# Side-chain replacements in a minibinder against an archaeal HIT family protein

The target, a HIT family protein from Archaea, is represented by this sequence: MALTPDKINAIKAQLADLSPEQQQEKLQEIMASLPPEDQEELTGGKQQCPFCLMVEGKIPVKKVYEDADSIAILDINPANKGHLLLFPKKHYAMMAQMGDAEAGKLYAAANKLSKAVFEALNAAGSNIIVGNGAIAGQRAPHALINIIPRFEGDKVVVGWNAVKIEESEMEDIANKISAKIPKEKPKEEPKPVIKRYDVKTQPFRLP

The starting binder, 79 residues long, is: GLSPGALRALRRRALEDLRQLLDLAEEVFESNGGNYIYPFILNYVRRHAREAMEAFKDGSSPEFEYLIARYERFMRRVQ

Here is the predicted structure of the unmutated complex.
Amino acid sequence: MALTPDKINAIKAQLADLSPEQQQEKLQEIMASLPPEDQEELTGGKQQCPFCLMVEGKIPVKKVYEDADSIAILDINPANKGHLLLFPKKHYAMMAQMGDAEAGKLYAAANKLSKAVFEALNAAGSNIIVGNGAIAGQRAPHALINIIPRFEGDKVVVGWNAVKIEESEMEDIANKISAKIPKEKPKEEPKPVIKRYDVKTQPFRLP
Amino acid sequence: GLSPGALRALRRRALEDLRQLLDLAEEVFESNGGNYIYPFILNYVRRHAREAMEAFKDGSSPEFEYLIARYERFMRRVQ
């Protein structure tokens, strides 16, 4: 159940006139009683997020694409001309937190935009880059896809130095990763329809 | 080369955008108790201040001078 403005104001009233330590303790009690999505809202995500502010129209941006679920803008500090930032309208702290269907739609938009930028700027290539977490270069708590057109002689650096991993360790890593991937739920077999010839005829039941 | 009317419109838009963004940035900073504002927001504040200064490179107005002074005070606070 989403938090309404009245519920948010009621929570703020419970915190009013408390010391900072008391506010922290009361907020912990309230958070324990809320679903996860409501917990994120109360910890200040959407109001302070620059991408949410852009969705709300509070930051002037150069918007090049919008659909029901996402927006793409030109980066004002681009890696190359035409660098796009594509992000969902709904607040997710990282792309890894998006459900599979929503993440798939976002990437489909990224794929279309990458082609459009490539053709519009006569680029020699493109990168589509997602950073999940600060160590991977994420600078704000909102899921974001970078779309970067590439040109001969540009100064963009993407890459890594190879590391050596022993074969036995590679097998262990593969098993650990495979064990963490959610398994596809088996399809249920349809229940048999009672066959006529050697058994009683029964009427079908509608589903 | 802009006509006088086009230059006035450019200047008006530049100041409106800068005022809107300063209002937002100050509100966000104060909502954090005056301790933090995302660098992404500061980048937009800086960009719009530069656009206003470029629009007024050959002129000025009381509103322009007020907003630039406000911008400079804000940037000193957040550094």

The site centres on the target's helical residues P50, F51, L53 and M54 and the following loop, from K58 to V61. This largely hydrophobic surface is flanked by target Q48, I76 and R139. The binder's first helix lies along the loop, while its second helix covers target P50, M54 and I76. All the complexes described here are computer models, so both structures and binding outcomes are predictions rather than measurements. Each mutant is compared with the parent, meaning the best design up to that point.

1. F40W enlarges an aromatic residue on the binder's second helix that rests against target P50, F51, M54 and L85. The result is a predicted loss, and the parent keeps F40. The mutant cannot be placed reliably on the target, so its contacts are unknown, but the double ring of tryptophan may be too bulky for this spot.

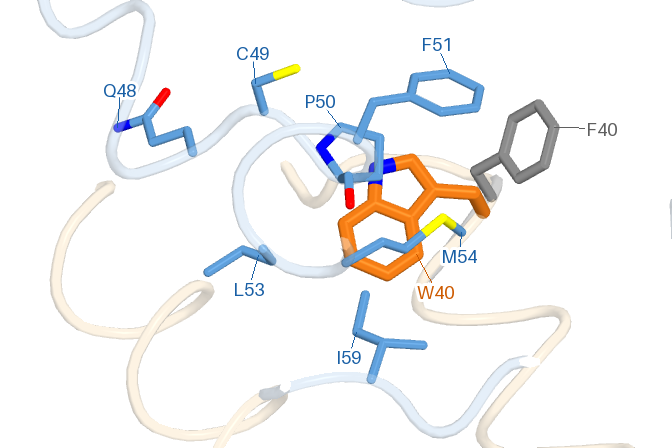
F40W is shown near target P50, F51 and M54, with the old side chain in gray, the new one in orange and target residues in blue. Here and below, any dashes link polar atoms that lie close in one sampled model; the text counts only contacts that most of the models share.

2. R47Y replaces a second-helix arginine that leans on target I76. A predicted gain follows, and this mutant becomes the parent. Y47 meets the same isoleucine, and binder Q20 now also touches target P60. An aromatic face probably makes a better cover for I76 than a flexible, charged side chain does.

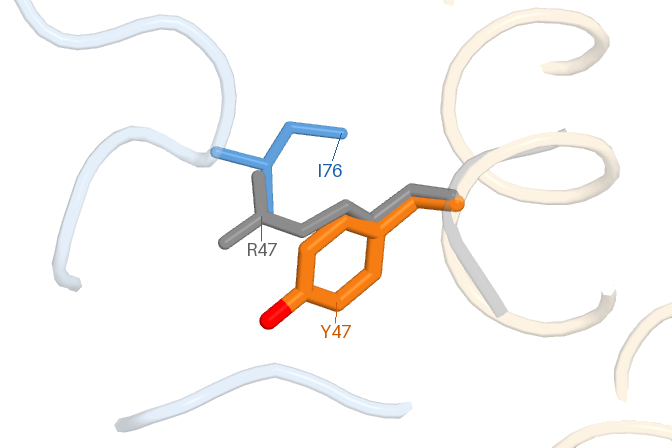
R47Y is shown beside target I76.

3. D17Y/F40D/I41K alters the first two helices together. In the parent, D17 touches target P60, F40 touches target P50 and R139, and I41 also sits on P50. The predicted loss is large, and none of the replacements is kept. No dependable model of the complex emerges. Putting charged groups over the nonpolar ring of P50 is a plausible cause, although their effect cannot be separated from that of D17Y.

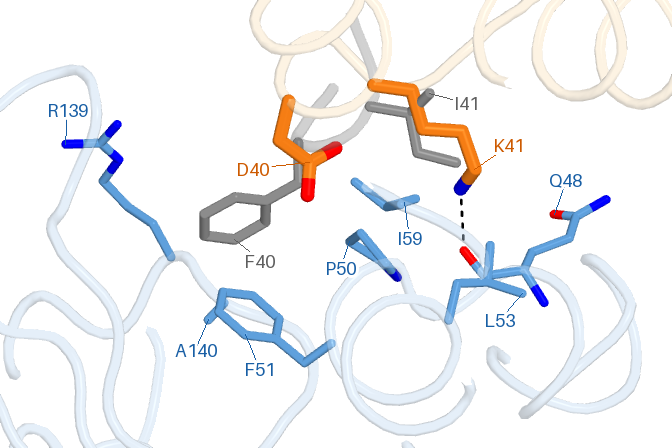
F40D and I41K are shown with target P50, F51, L53 and R139.

4. L21I changes the shape, but not the size, of a first-helix residue lying against target I59 and P60. It brings a predicted gain and is carried forward. I21 has the same two partners, while binder Y38 acquires a hydrogen bond to the backbone of target R139. Branching closer to the main chain may fit the target loop better, or may subtly change how the whole binder sits.

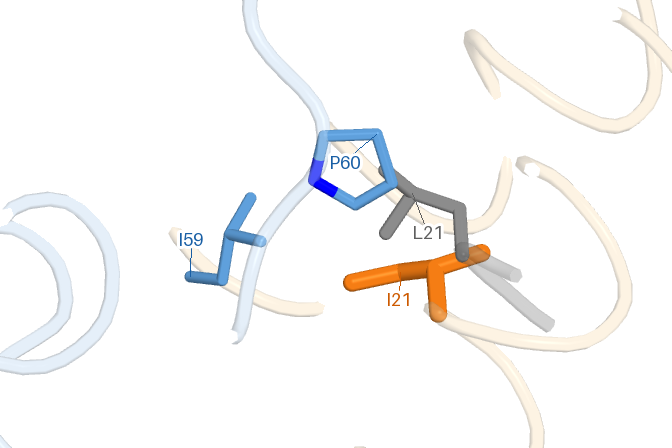
L21I is shown against target I59 and P60.

5. L24P puts proline in the first helix, where leucine contacts target L53, K58 and I59. This gives a predicted loss, so L24 stays. P24 reaches only K58. Binder Q20 and Y38 lose their hydrogen bonds to the target backbone, though they pick up packing against target K58 and Q48, respectively. Proline covers less surface and lacks the backbone NH that a helix needs, so it probably disturbs its neighbours too.

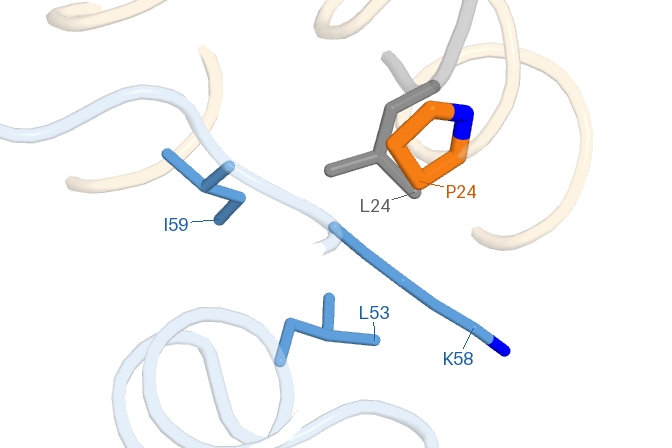
L24P is shown with target L53, K58 and I59.

6. F40I exchanges the ring now lying on target P50, F51 and M54 for a branched aliphatic side chain. The models return a predicted gain, and I40 joins the parent. It retains P50 and F51 but gives up M54. In the binder's loop, Y36 comes against target Q28, and Y38 trades its hydrogen bond to target R139 for packing on target Q48. A more compact residue at position 40 may let this region settle more comfortably.

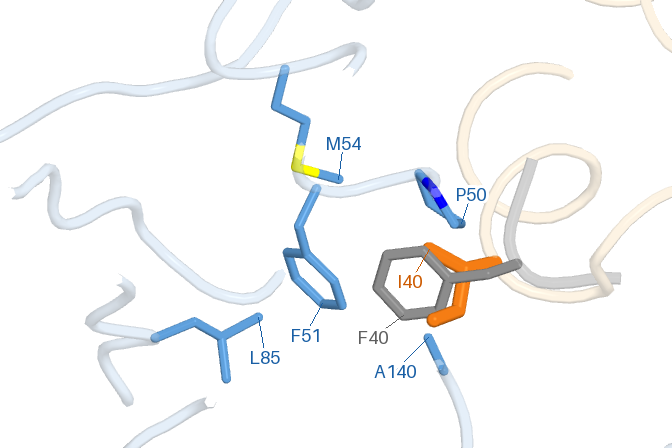
F40I is shown among target P50, F51, M54 and L85.

7. I21Y/N32T/Y38S changes the first helix and the loop after it. Binder I21 rests on target I59 and P60, N32 only grazes target T43 and Q48, and Y38 lies across target T43, Q48, P50 and P141. Together the replacements cause a large predicted loss and are dropped. The mutant's position on the target is uncertain. Crowding at position 21 and removal of the ring at 38 could both contribute, but no single replacement can be blamed.

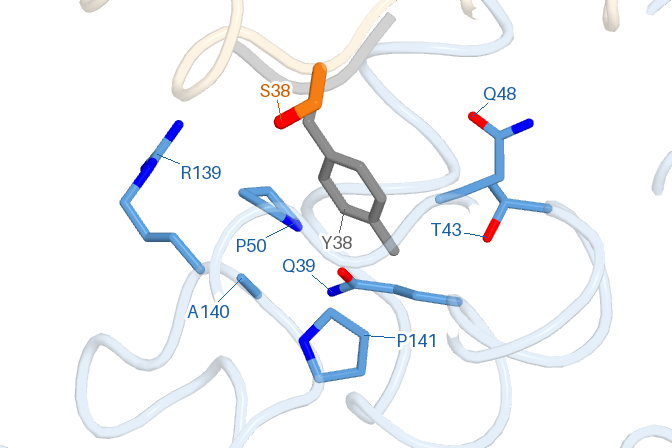
Y38S is shown near target T43, Q48, P50 and P141.

8. I21F places an aromatic ring where isoleucine meets target I59 and P60. The outcome is a large predicted loss, and I21 remains. There is no trustworthy arrangement from which to read new contacts. Since leucine and isoleucine both fit here, the likely problem is that a broad, rigid ring needs more room than the target loop allows. That could also apply to the tyrosine in mutant 7.

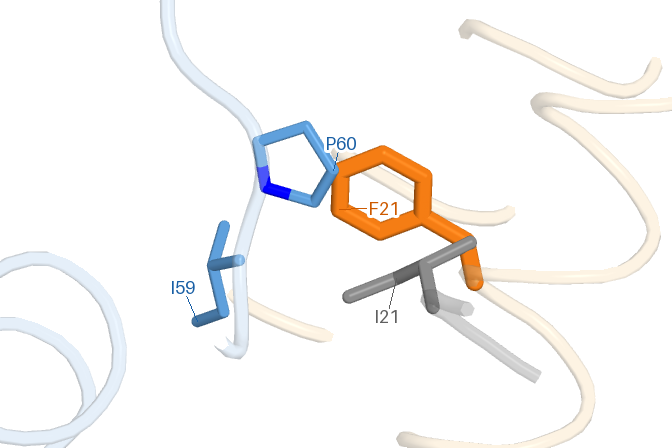
I21F is shown beside target I59 and P60.

9. I40M offers a flexible, unbranched side chain in place of the isoleucine on target P50 and F51. Predicted binding is essentially unchanged, and the parent keeps I40. Methionine touches the same pair, which suggests that this patch accepts more than one shape of medium-sized hydrophobic residue.

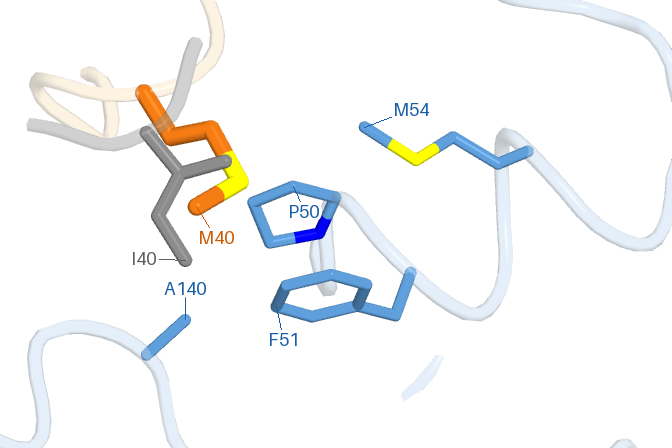
I40M is shown with target P50, F51 and M54.

10. L24F/S31D/V78M involves the first and third helices. Binder L24 packs against target L53, K58 and I59, S31 forms a hydrogen bond with target Q48, and the backbone of V78 forms one with target Q24. A large predicted loss leaves the parent as it is. F24 keeps the leucine's partners, but D31 has no lasting contact with the target and M78 merely brushes target P20. The missing hydrogen bonds, the extra bulk at position 24, or both could be responsible.

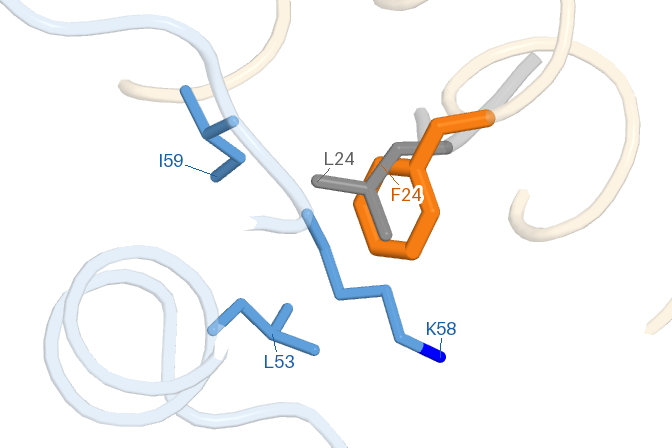
L24F is shown against target L53, K58 and I59.

11. N35T alters a binder loop residue that skims target P20, Q23, Q24 and L27. The prediction stays level, and N35 is retained. T35 makes only light contact with target Q24 and L27, while binder Y38 adds a hydrogen bond to target T43. Position 35 seems too loosely engaged for this exchange of small polar residues to matter.

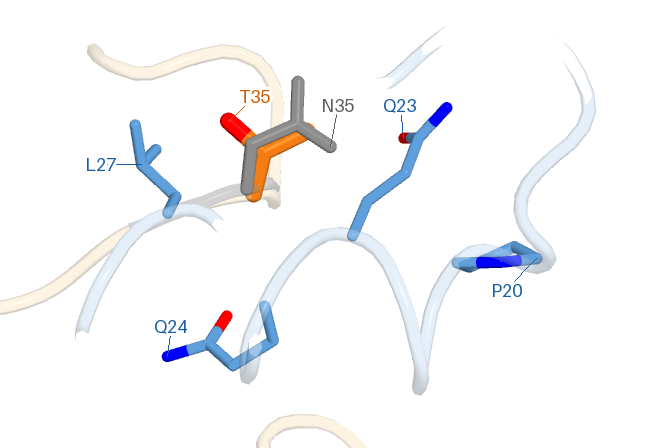
N35T is shown near target P20, Q23, Q24 and L27.

12. I40V trims one carbon from the side chain resting on target P50 and F51. There is no appreciable predicted change, so I40 stays. Valine holds on to P50 but no longer reaches F51. Taken with the other residues tried here, this suggests that covering P50 without aromatic bulk matters more than reaching every neighbour.

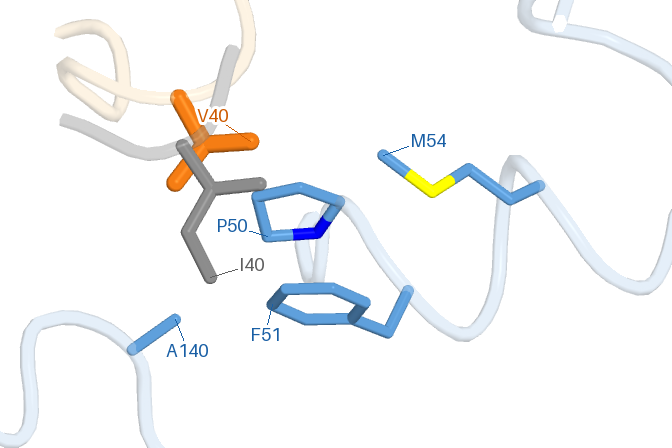
I40V is shown beside target P50, F51 and M54.

13. V78L lengthens a residue at the end of the third helix whose backbone is hydrogen-bonded to target Q24. The replacement is predicted to be neutral and is not kept. L78 only just reaches target E21, and the backbone of binder I37 now bonds to target Q24. One hydrogen bond may simply compensate for the other.

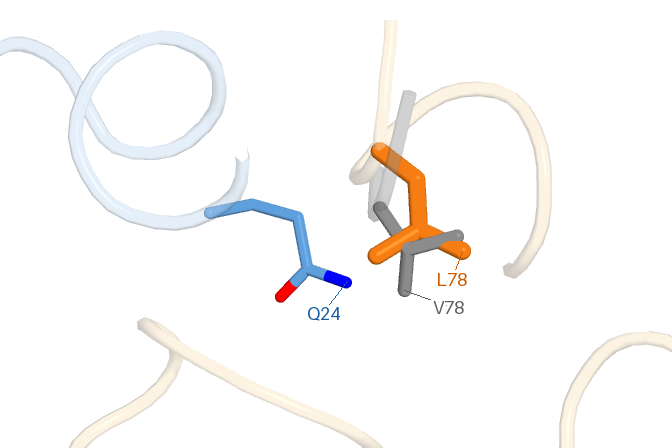
V78L is shown with target Q24.

14. S31A removes the first-helix hydroxyl that bonds to target Q48. Predicted binding holds steady, and the parent keeps its serine. A31 makes only glancing contact with Q48, and binder Y38 forms a hydrogen bond to target T43. The serine's bond may be worth little, as is common where water can substitute, or the new bond may offset its removal.

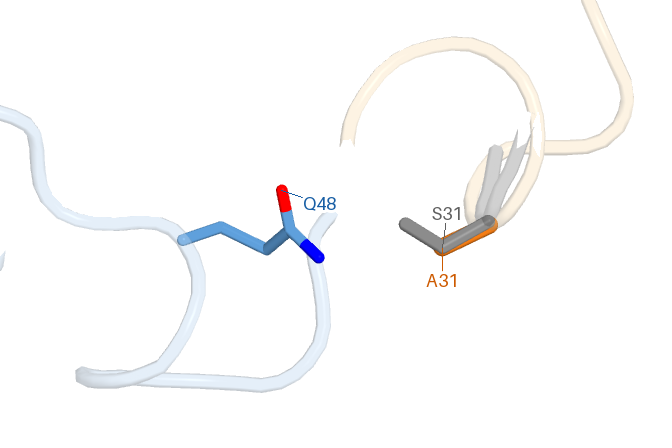
S31A is shown next to target Q48.

15. S31A/Y38P/N43D combines that alanine with replacements in the loop and second helix. In the parent, S31 bonds to target Q48, Y38 covers target T43, Q48, P50 and P141, and N43 lightly touches target I76 and N77. The combination yields a predicted gain, and all three are carried forward. D43 forms a salt bridge with target R139, and binder P39 comes against target Q28. A31 and P38 both graze target Q48, with P38 also brushing P50. Because S31A alone is neutral, the benefit probably involves the new charge pair, a loop stiffened by proline, or both. Neither Y38P nor N43D is tested alone.

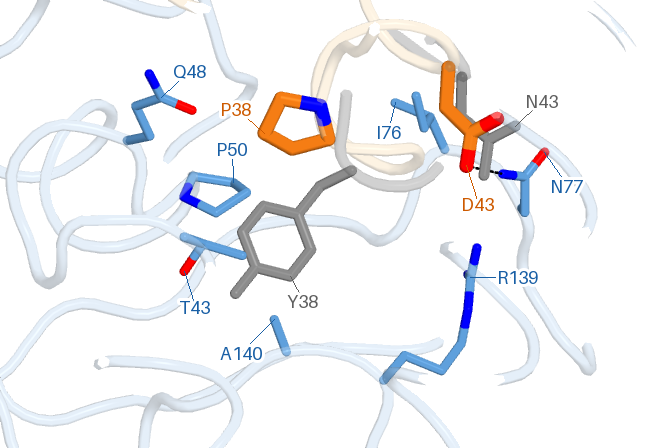
Y38P and N43D are shown with target Q48, P50, I76, N77 and R139.

16. L24F, this time by itself, replaces the leucine lying on target L53, K58 and I59. It produces a large predicted loss, and L24 is retained. Phenylalanine touches the same residues, but binder V28 loses contact with target Q48. The ring may prop the first helix away from the target, which could also account for much of the loss in mutant 10. Keeping the same neighbours does not guarantee an equally good fit.

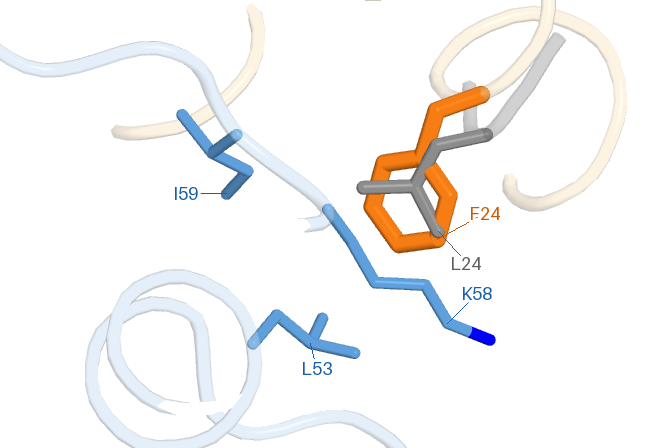
L24F is shown among target L53, K58 and I59.

The best design overall is mutant 15, which carries L21I/S31A/Y38P/F40I/N43D/R47Y and shows a large predicted gain over the start. Its complex is modelled with confidence, and its sequence is: GLSPGALRALRRRALEDLRQILDLAEEVFEANGGNYIPPIILDYVRYHAREAMEAFKDGSSPEFEYLIARYERFMRRVQ

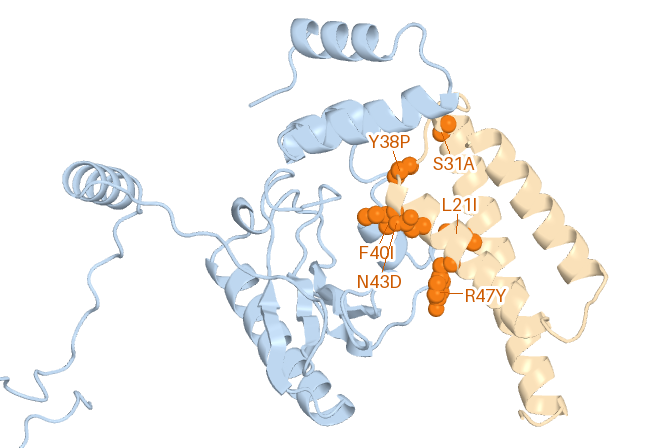
The whole final complex is shown with the target in pale blue, the binder in pale orange and the side chains that differ from the start as orange spheres.

Against this target, the predictions favor compact hydrophobic side chains at the centre of the interface. On the binder's first helix, that means isoleucine at 21 against target I59 and P60, and leucine at 24 against target L53, K58 and I59. On the second helix, position 40 covers target P50 alongside binder I41, and isoleucine, methionine and valine serve about equally there. Binder Y44 spans target M54, I59, V61 and I76, although no mutant tests its contribution.

Toward the edge, the predictions favor tyrosine over arginine at 47, against target I76. They also favor aspartate at 43, facing target R139, when it comes together with binder P38 and A31. Binder Q20 and H48 form hydrogen bonds to the backbone of the target loop and binder N32 forms one to target Q48, while the conservative single replacements at 31, 35 and 78 make little difference. The models argue against aromatic rings at 21, 24 and 40, proline within the helix at 24, and probably charged residues at 40 and 41.